Variants of a minibinder against ribosomal protein bS6

The target is small ribosomal subunit protein bS6 from Chloroflexota: MLIKYEIVCIVSGEFSEKEVKDVESNLVTTLSSNDAQSPLTKIWGKRTLAYPINKNDEGYYIQANFEMSQDKIKNVDEALRFDQKIIRYLIVKDDLFGRVPVKRKKKEAAVES

The starting binder has 71 residues: SFFEGRSYAEPARELFLMIERLIKERGSPALIELLDDHIAYMNRMIYENDPEKLRRTLRSYYDRFMRLAAQ

Computed backbone of the complex, before any changes:
């Protein structure tokens, strides 16, 4: 079963455009190696951080959206956690807030109150 | 409301960005703690299989943000 996920990760604002693109490419490779479906990445550009992280006052934000089997997402989480180029990341699991309740068919065959 | 008709990922990302913006405006230690807590718990929740717990957790952080924002 495929689950929708979104990643936002942040790299140093001191990175060159090429280094940011390399991080984006590595992310796509990580996703593809774990059989991600419909991956889409976007670089938001350089932004002031809410507070300094590892002496960085700015960061580049990279967004990824993809579908993946739930048993594979740990590999992505670990790849991001141990990537020293990534100063902060957020992975979110897309889930059910917008799901319309499915009406249940009543299976009443016998005694009810 | 902030959650109505939306997937979980969109409001989680939006809350992250909203907290960041308010920190930049006010520099509040309480908001910084909220941002760190929000990120840590959302990353942990990718392993959670109970959809109601996912919703409750995000709503809890949203409510905390709204209380701090109103101060």
């Amino acid at each position: 079963m495929l689950i929708k996920y979104e990643i936002v990760c942040i790299v140093s604002g001191e990175f060159s455009e090429k280094e940011v693109k390399d991080v984006e490419s590595n992310l796509v490779t990580t996703l593809s190696s774990n059989d991600a479906q419909s991956p889409l990445t976007k670089i938001w550009g350089k932004r002031t951080l809410a507070y300094p992280i590892n002496k960085n006052d700015e960061g580049y934000y990279i967004q990824a959206n993809f579908e993946m089997s739930q048993d594979k997402i740990k590999n992505v989480d670990e790849a991001l956690r141990f990537d020293q180029k990534i100063i902060r990341y957020l992975i979110v699991k897309d889930d059910l807030f917008g799901r319309v309740p499915v009406k249940r068919k009543k299976k009443e065959a016998a005694v009810e109150s | 409301s902030f959650f109505e008709g939306r997937s979980y990922a969109e409001p989680a990302r939006e809350l992250f960005l909203m907290i960041e913006r308010l920190i930049k405006e006010r520099g509040s230690p309480a908001l910084i703690e909220l941002l760190d807590d929000h990120i840590a718990y959302m990353n942990r929740m990718i392993y959670e299989n109970d959809p109601e717990k996912l919703r409750r957790t995000l709503r809890s952080y949203y409510d905390r943000f709204m209380r701090l924002a109103a101060q």

The binder's first two helices lie across the target's strands, covering target Trp44, Tyr61, Leu90 and Val92. Around this patch, the target offers charged side chains such as Glu6 and Arg88, a helix bearing Ile73 and Asp77, and a loop that includes Asp94 to Phe97. All structures and binding outcomes here come from computation, and none is measured. Each step makes one or more swaps in the parent sequence, meaning the best binder so far.

1. What happens with I46M in helix 2 and L58Y in helix 3? The score is about level, and the parent sequence stays. Binder Met46 keeps isoleucine's contacts with target Ile73, Asp77 and Ile91 but loses Val92. Both new residues hydrogen-bond to target Lys93, perhaps offsetting the lost packing.

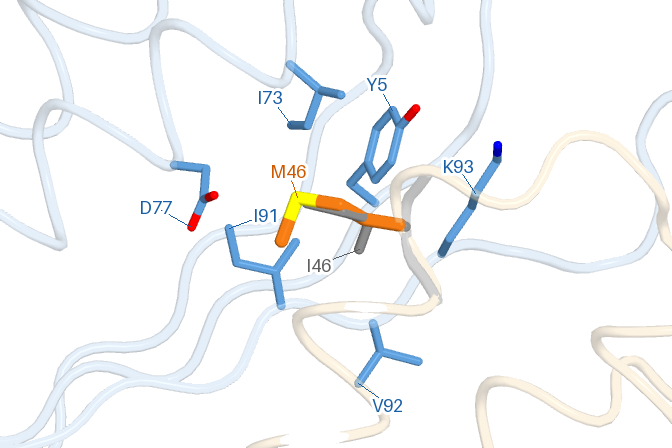
I46M near target Ile73, Asp77 and Ile91, with the old side chain gray, the new one orange and target residues blue. In every panel, a dashed line is a polar contact in that particular model; the description keeps to bonds found in a majority of the models.

2. How do R6K in the opening loop and Y41R in helix 2 fare? The calculation favors the pair, and both carry forward. Neither old residue has a lasting hold on the target, nor does binder Arg41, and Lys6 only grazes target Arg99. The contacts do not explain the gain.

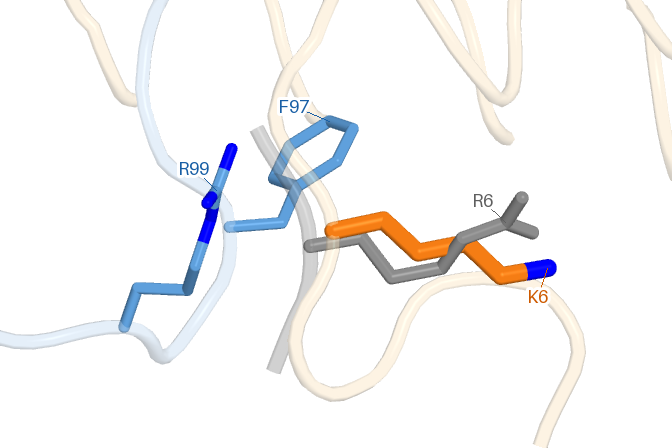
R6K beside target Phe97 and Arg99.

3. What about S7F in the opening loop, A9G in helix 1 and N43M in helix 2? This variant is strongly disfavored by the calculation. In the parent sequence, binder Ser7 hydrogen-bonds to target Asp94, binder Ala9 rests on target Val92 and Asp94, and binder Asn43 bonds to the target backbone at Tyr89 and Ile91. The new side chains seem ill suited to those roles, but the variant cannot be placed reliably, so the cause is uncertain.

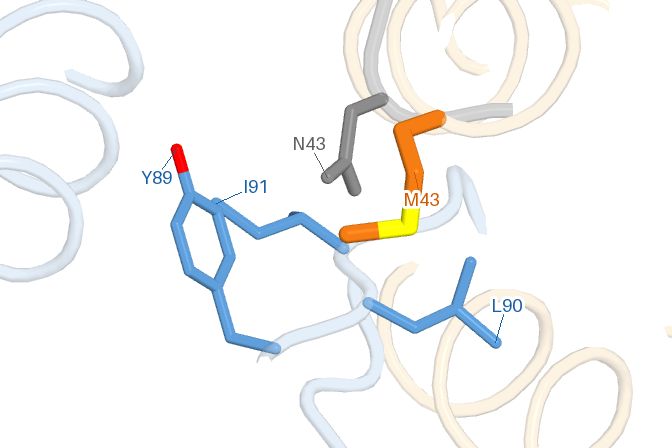
N43M laid onto the earlier design's pose, beside target Tyr89, Leu90 and Ile91.

4. Suppose helix 1 takes R13I and F16Y while helix 2 takes M45W? The modelled interaction gets much weaker. Binder Ile13 meets target Val8 but gives up arginine's salt bridge to target Glu6. Binder Tyr16 keeps target Tyr61 and loses Leu90, while binder position 45 stays peripheral. The missing charge pair and a hydroxyl near nonpolar surface may both contribute.

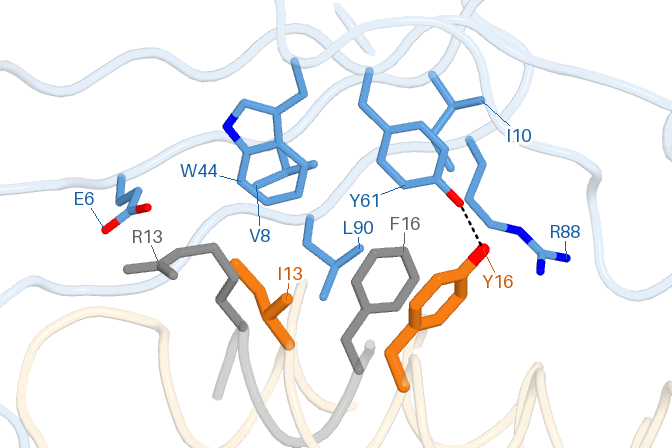
R13I and F16Y among target Glu6, Val8, Trp44, Tyr61 and Leu90.

5. Where do F3I in the opening loop and I46Y in helix 2 lead? To a design far inferior by the score. Binder position 3 has no stable contact before or after. Binder Tyr46 leaves target Val92 and hydrogen-bonds to target Asp77, which loses its bond to binder Tyr47. The larger ring may fit poorly between the target's helix and strand.

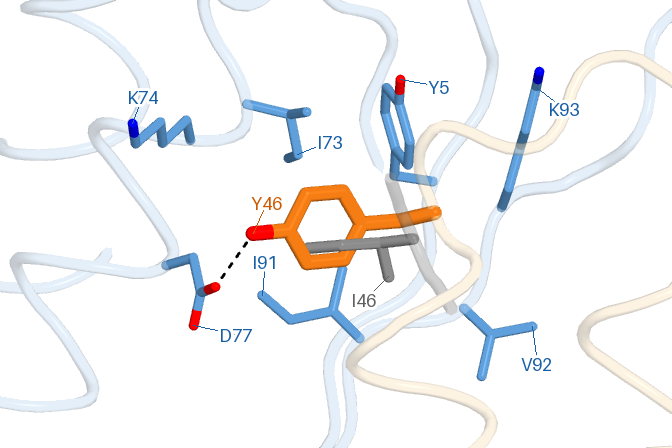
I46Y beside target Ile73, Asp77, Ile91 and Val92.

6. What does Y8S alone do at the start of helix 1? The modelled interaction gets stronger, and the swap is kept. Tyrosine leans on target Val92 and Asp95, whereas serine hydrogen-bonds to the backbone of target Lys93 and Asp95 and touches Phe97. A bond also forms between the two backbones, suggesting that a small residue lets the target loop come closer.

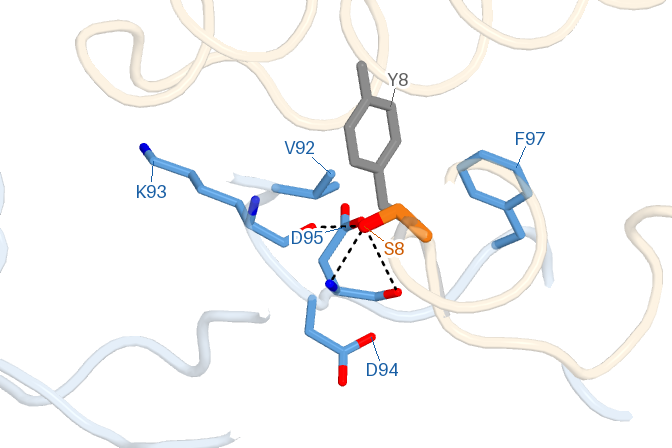
Y8S beside target Lys93, Asp95 and Phe97.

7. And S8A with R21E in helix 1, plus P29Q in helix 2? The trio is superior by the score and becomes the parent sequence. Binder Ala8 lacks the hydroxyl but nestles against target Asp94 and Phe97, its backbone bonding to Asp94 and Asp95. Binder Glu21 adds a salt bridge to target Arg47, which arginine could not offer, and binder position 29 stays clear. Either helix 1 swap could account for the gain.

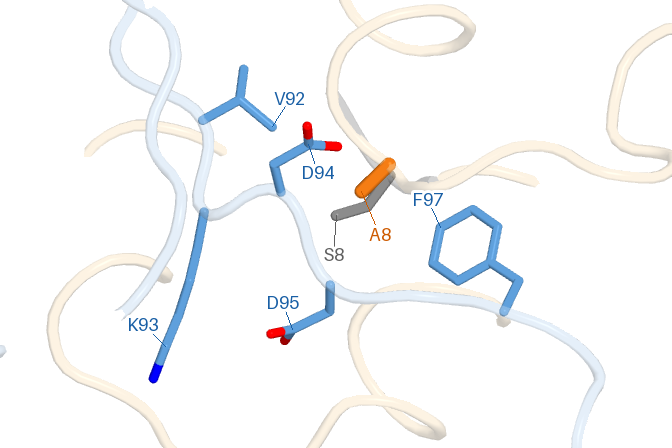
S8A beside target Asp94, Asp95 and Phe97.

8. How does helix 2 respond to I39W? The calculation disfavors it. Isoleucine rests against target Arg88, and tryptophan extends to target Ile10, Tyr89 and Leu90 as well. Elsewhere, binder Asn49 loses a hydrogen bond to target Lys93, so the added bulk may shift how the binder sits.

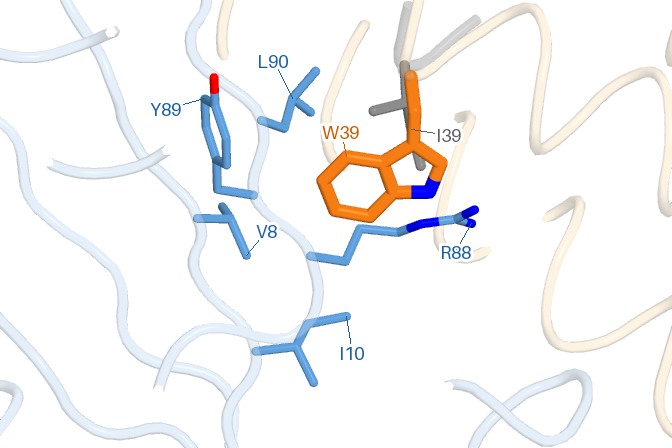
I39W among target Ile10, Arg88, Tyr89 and Leu90.

9. What comes of S1N at the binder's amino terminus? The score hardly moves, and the swap is not kept. Serine only brushes target Ser113 and asparagine finds no regular partner, so little seems to be at stake.

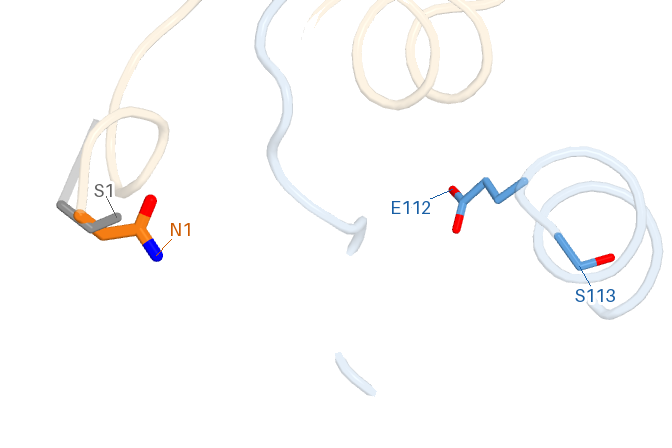
S1N near target Glu112 and Ser113.

10. What if S1E comes with A12L in helix 1 and R55F in helix 3? The modelled interaction weakens sharply. Binder Glu1 stays free, and Phe55 loses arginine's contact with target Phe97. Binder Leu12 keeps target Val92 and reaches Leu90, which binder Phe16 now leaves. Crowding over the strands is plausible, though no swap is isolated.

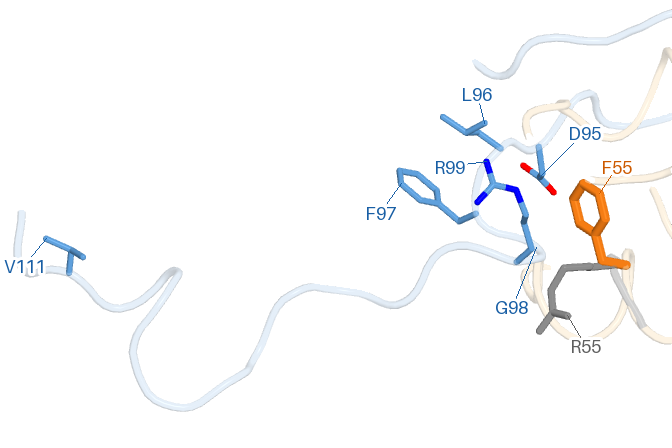
R55F near target Asp95, Leu96 and Phe97.

11. How do A8L and I23L in helix 1 combine with R55E in helix 3? The result is inferior by the score. Binder Leu23 adds target Tyr51 to its Ala50 contact, but binder Leu8 loses the backbone bond to target Asp95, and binder positions 8, 54, 55 and 58 all release target Phe97. Bulk at position 8, or another acid near this acidic loop, may be responsible.

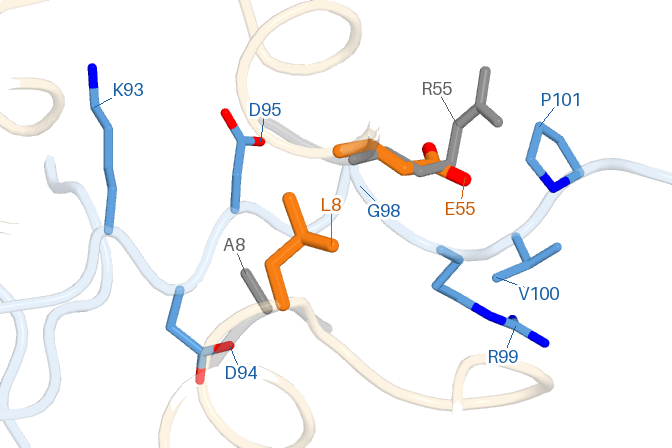
A8L and R55E near target Asp94, Asp95, Gly98 and Arg99.

12. What is the effect of Y47A at the end of helix 2? The calculation has no clear preference, so the parent sequence stands. Tyrosine lies against target Lys74 and hydrogen-bonds to Asp77, while alanine merely skims target Gln70. Those tyrosine contacts appear dispensable, or else new contacts nearby compensate.

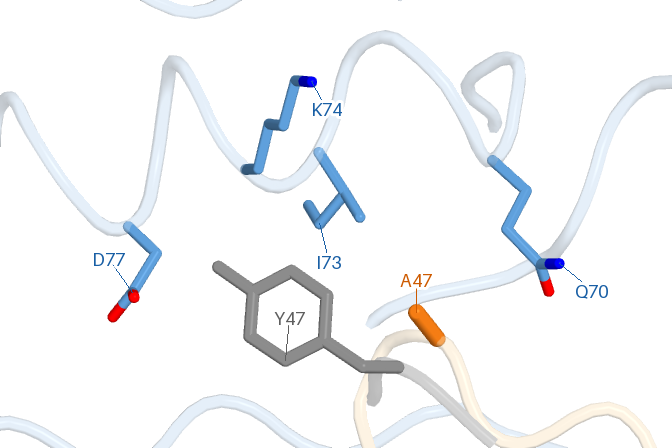
Y47A beside target Gln70, Lys74 and Asp77.

13. What follows from G5R in the opening loop and P51E in helix 3? The modelled interaction gets weaker. Binder position 5 remains unengaged, and Glu51 loses proline's packing against target Asp95. Binder Ala8 also lets go of target Asp94. Repulsion from these aspartates is one possibility, and losing glycine's flexibility is another.

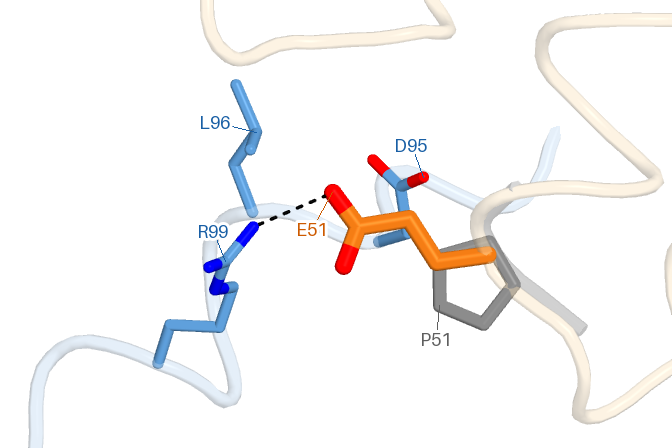
P51E near target Asp95, Leu96 and Arg99.

14. How does I23L in helix 1 do when paired with R55Y in helix 3? It roughly ties with the parent sequence, which stays. Binder Leu23 again reaches target Tyr51, and binder Tyr55 takes over arginine's contact with target Phe97. This suggests that the loss in step 11 comes from the swaps accompanying I23L there.

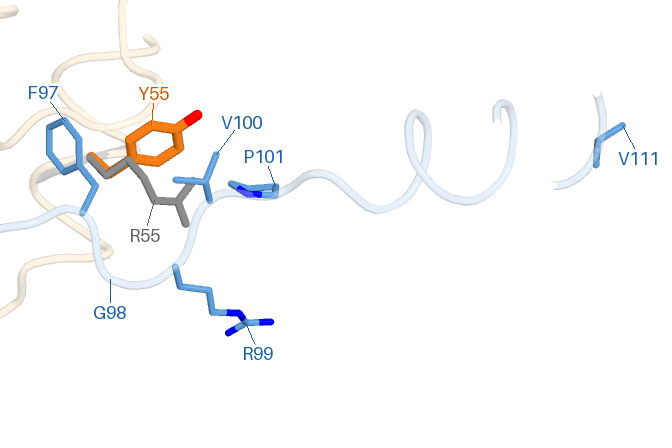
R55Y near target Phe97, Gly98 and Arg99.

15. What about N49Q, in the loop after helix 2, with R55M in helix 3? The modelled interaction is essentially unchanged, and neither is kept. Binder Gln49 retains the hydrogen bond to target Gln70 but drops the one to Lys93, and binder Met55 leaves target Phe97. Neither lost contact seems essential.

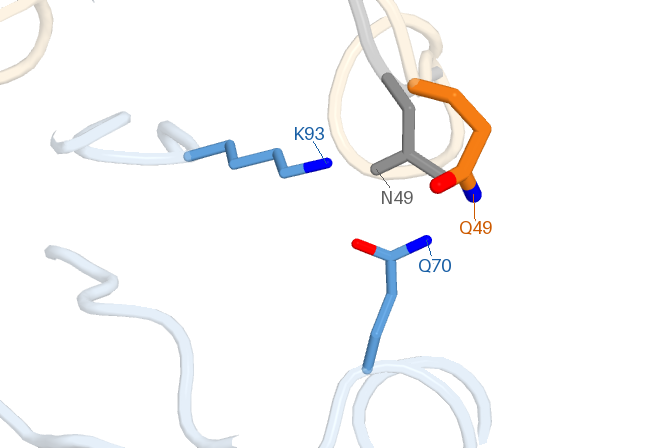
N49Q beside target Gln70 and Lys93.

16. Suppose E20M in helix 1 joins L54F in helix 3? The calculation heavily disfavors them. Binder Glu20 sits against target Ala50 and hydrogen-bonds to Tyr61, and methionine trades both for target Ile10. Binder Phe54 keeps target Phe97 but exchanges Asp95 for Val92 and Leu96. The lost polar anchor or the added bulk could explain the fall.

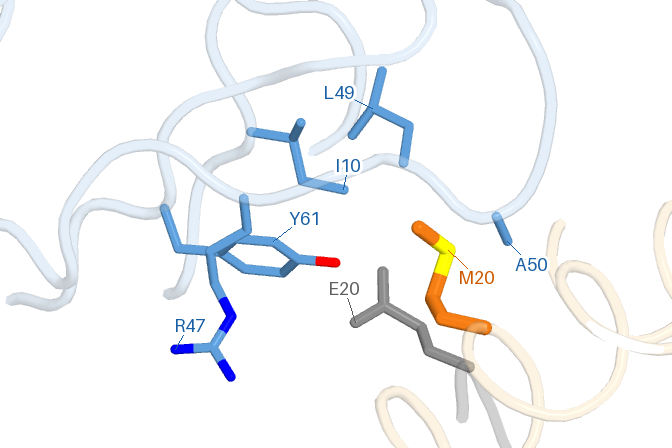
E20M among target Ile10, Ala50 and Tyr61.

17. What do E4G in the opening loop and R13E in helix 1 bring? By the score, an inferior design. Binder Gly4 scarcely reaches the target. Binder Glu13 gains a hydrogen bond to target Gln63, but puts a negative charge beside target Glu6, where arginine makes a salt bridge. As in step 4, losing that attraction is a likely cost.

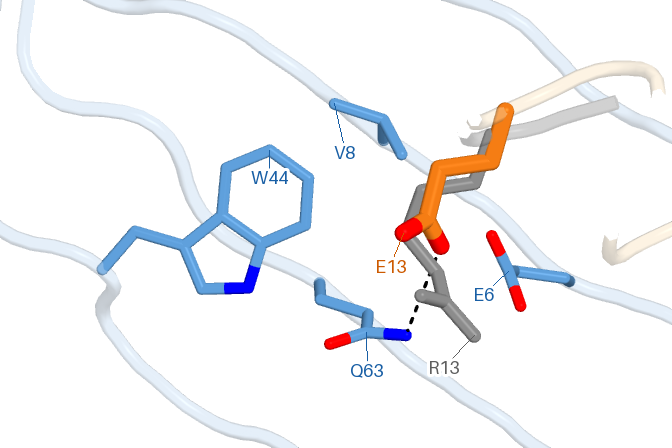
R13E beside target Glu6, Trp44 and Gln63.

18. How does F16M fare by itself in helix 1? It comes out about even, and the parent sequence remains. Methionine keeps phenylalanine's contact with target Leu90 and exchanges target Tyr61 for Val8. Nonpolar character may matter more here than an aromatic ring.

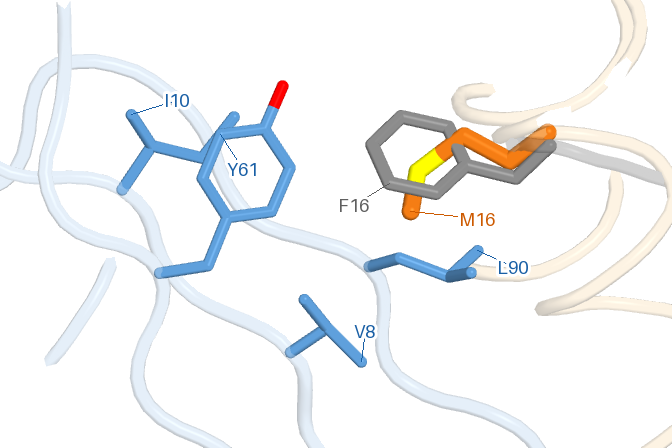
F16M among target Val8, Tyr61 and Leu90.

The best design overall comes from step 7 and carries R6K, Y8A, R21E, P29Q and Y41R relative to the start. It is far superior to the start by the score, and its interface is predicted with confidence.

Its sequence is: SFFEGKSAAEPARELFLMIEELIKERGSQALIELLDDHIARMNRMIYENDPEKLRRTLRSYYDRFMRLAAQ

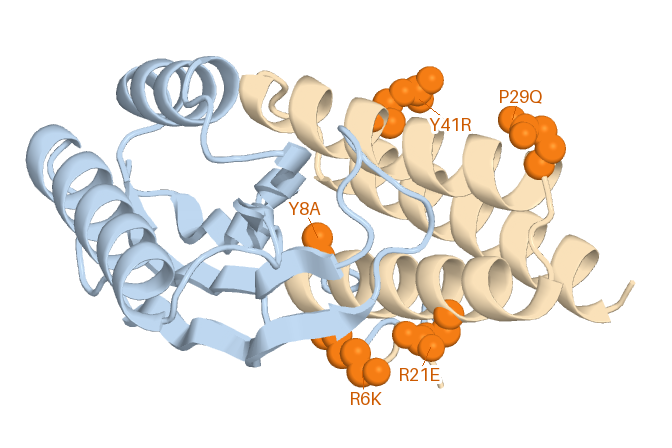
The final complex, with the target pale blue, the binder pale orange and side chains that differ from the start as orange spheres.

So what does this target want from a binder? The predictions favor a small residue, alanine or serine, at binder position 8, where the backbone can bond to the target loop around Asp95. Over the target's strands, they favor nonpolar binder side chains of fitting size: Ala12, phenylalanine or methionine at 16, Ile39, and isoleucine or perhaps methionine at 46. Around these, the favored design pairs binder Arg13 with target Glu6, binder Glu20 with target Tyr61, binder Glu21 with target Arg47, and binder Asn43 with the target backbone. These pairings are varied only alongside other swaps, and the bridge from binder Asp36 to target Arg88 is untested. Binder positions 23, 47, 49 and 55 tolerate some change.

The predictions disfavor tryptophan at binder position 39. Less certainly, since the swaps come in groups, they disfavor bulk at binder positions 8, 12 and 54, tyrosine at 16 or 46, and glutamate at 13, 51 or 55, near the target's own acidic residues.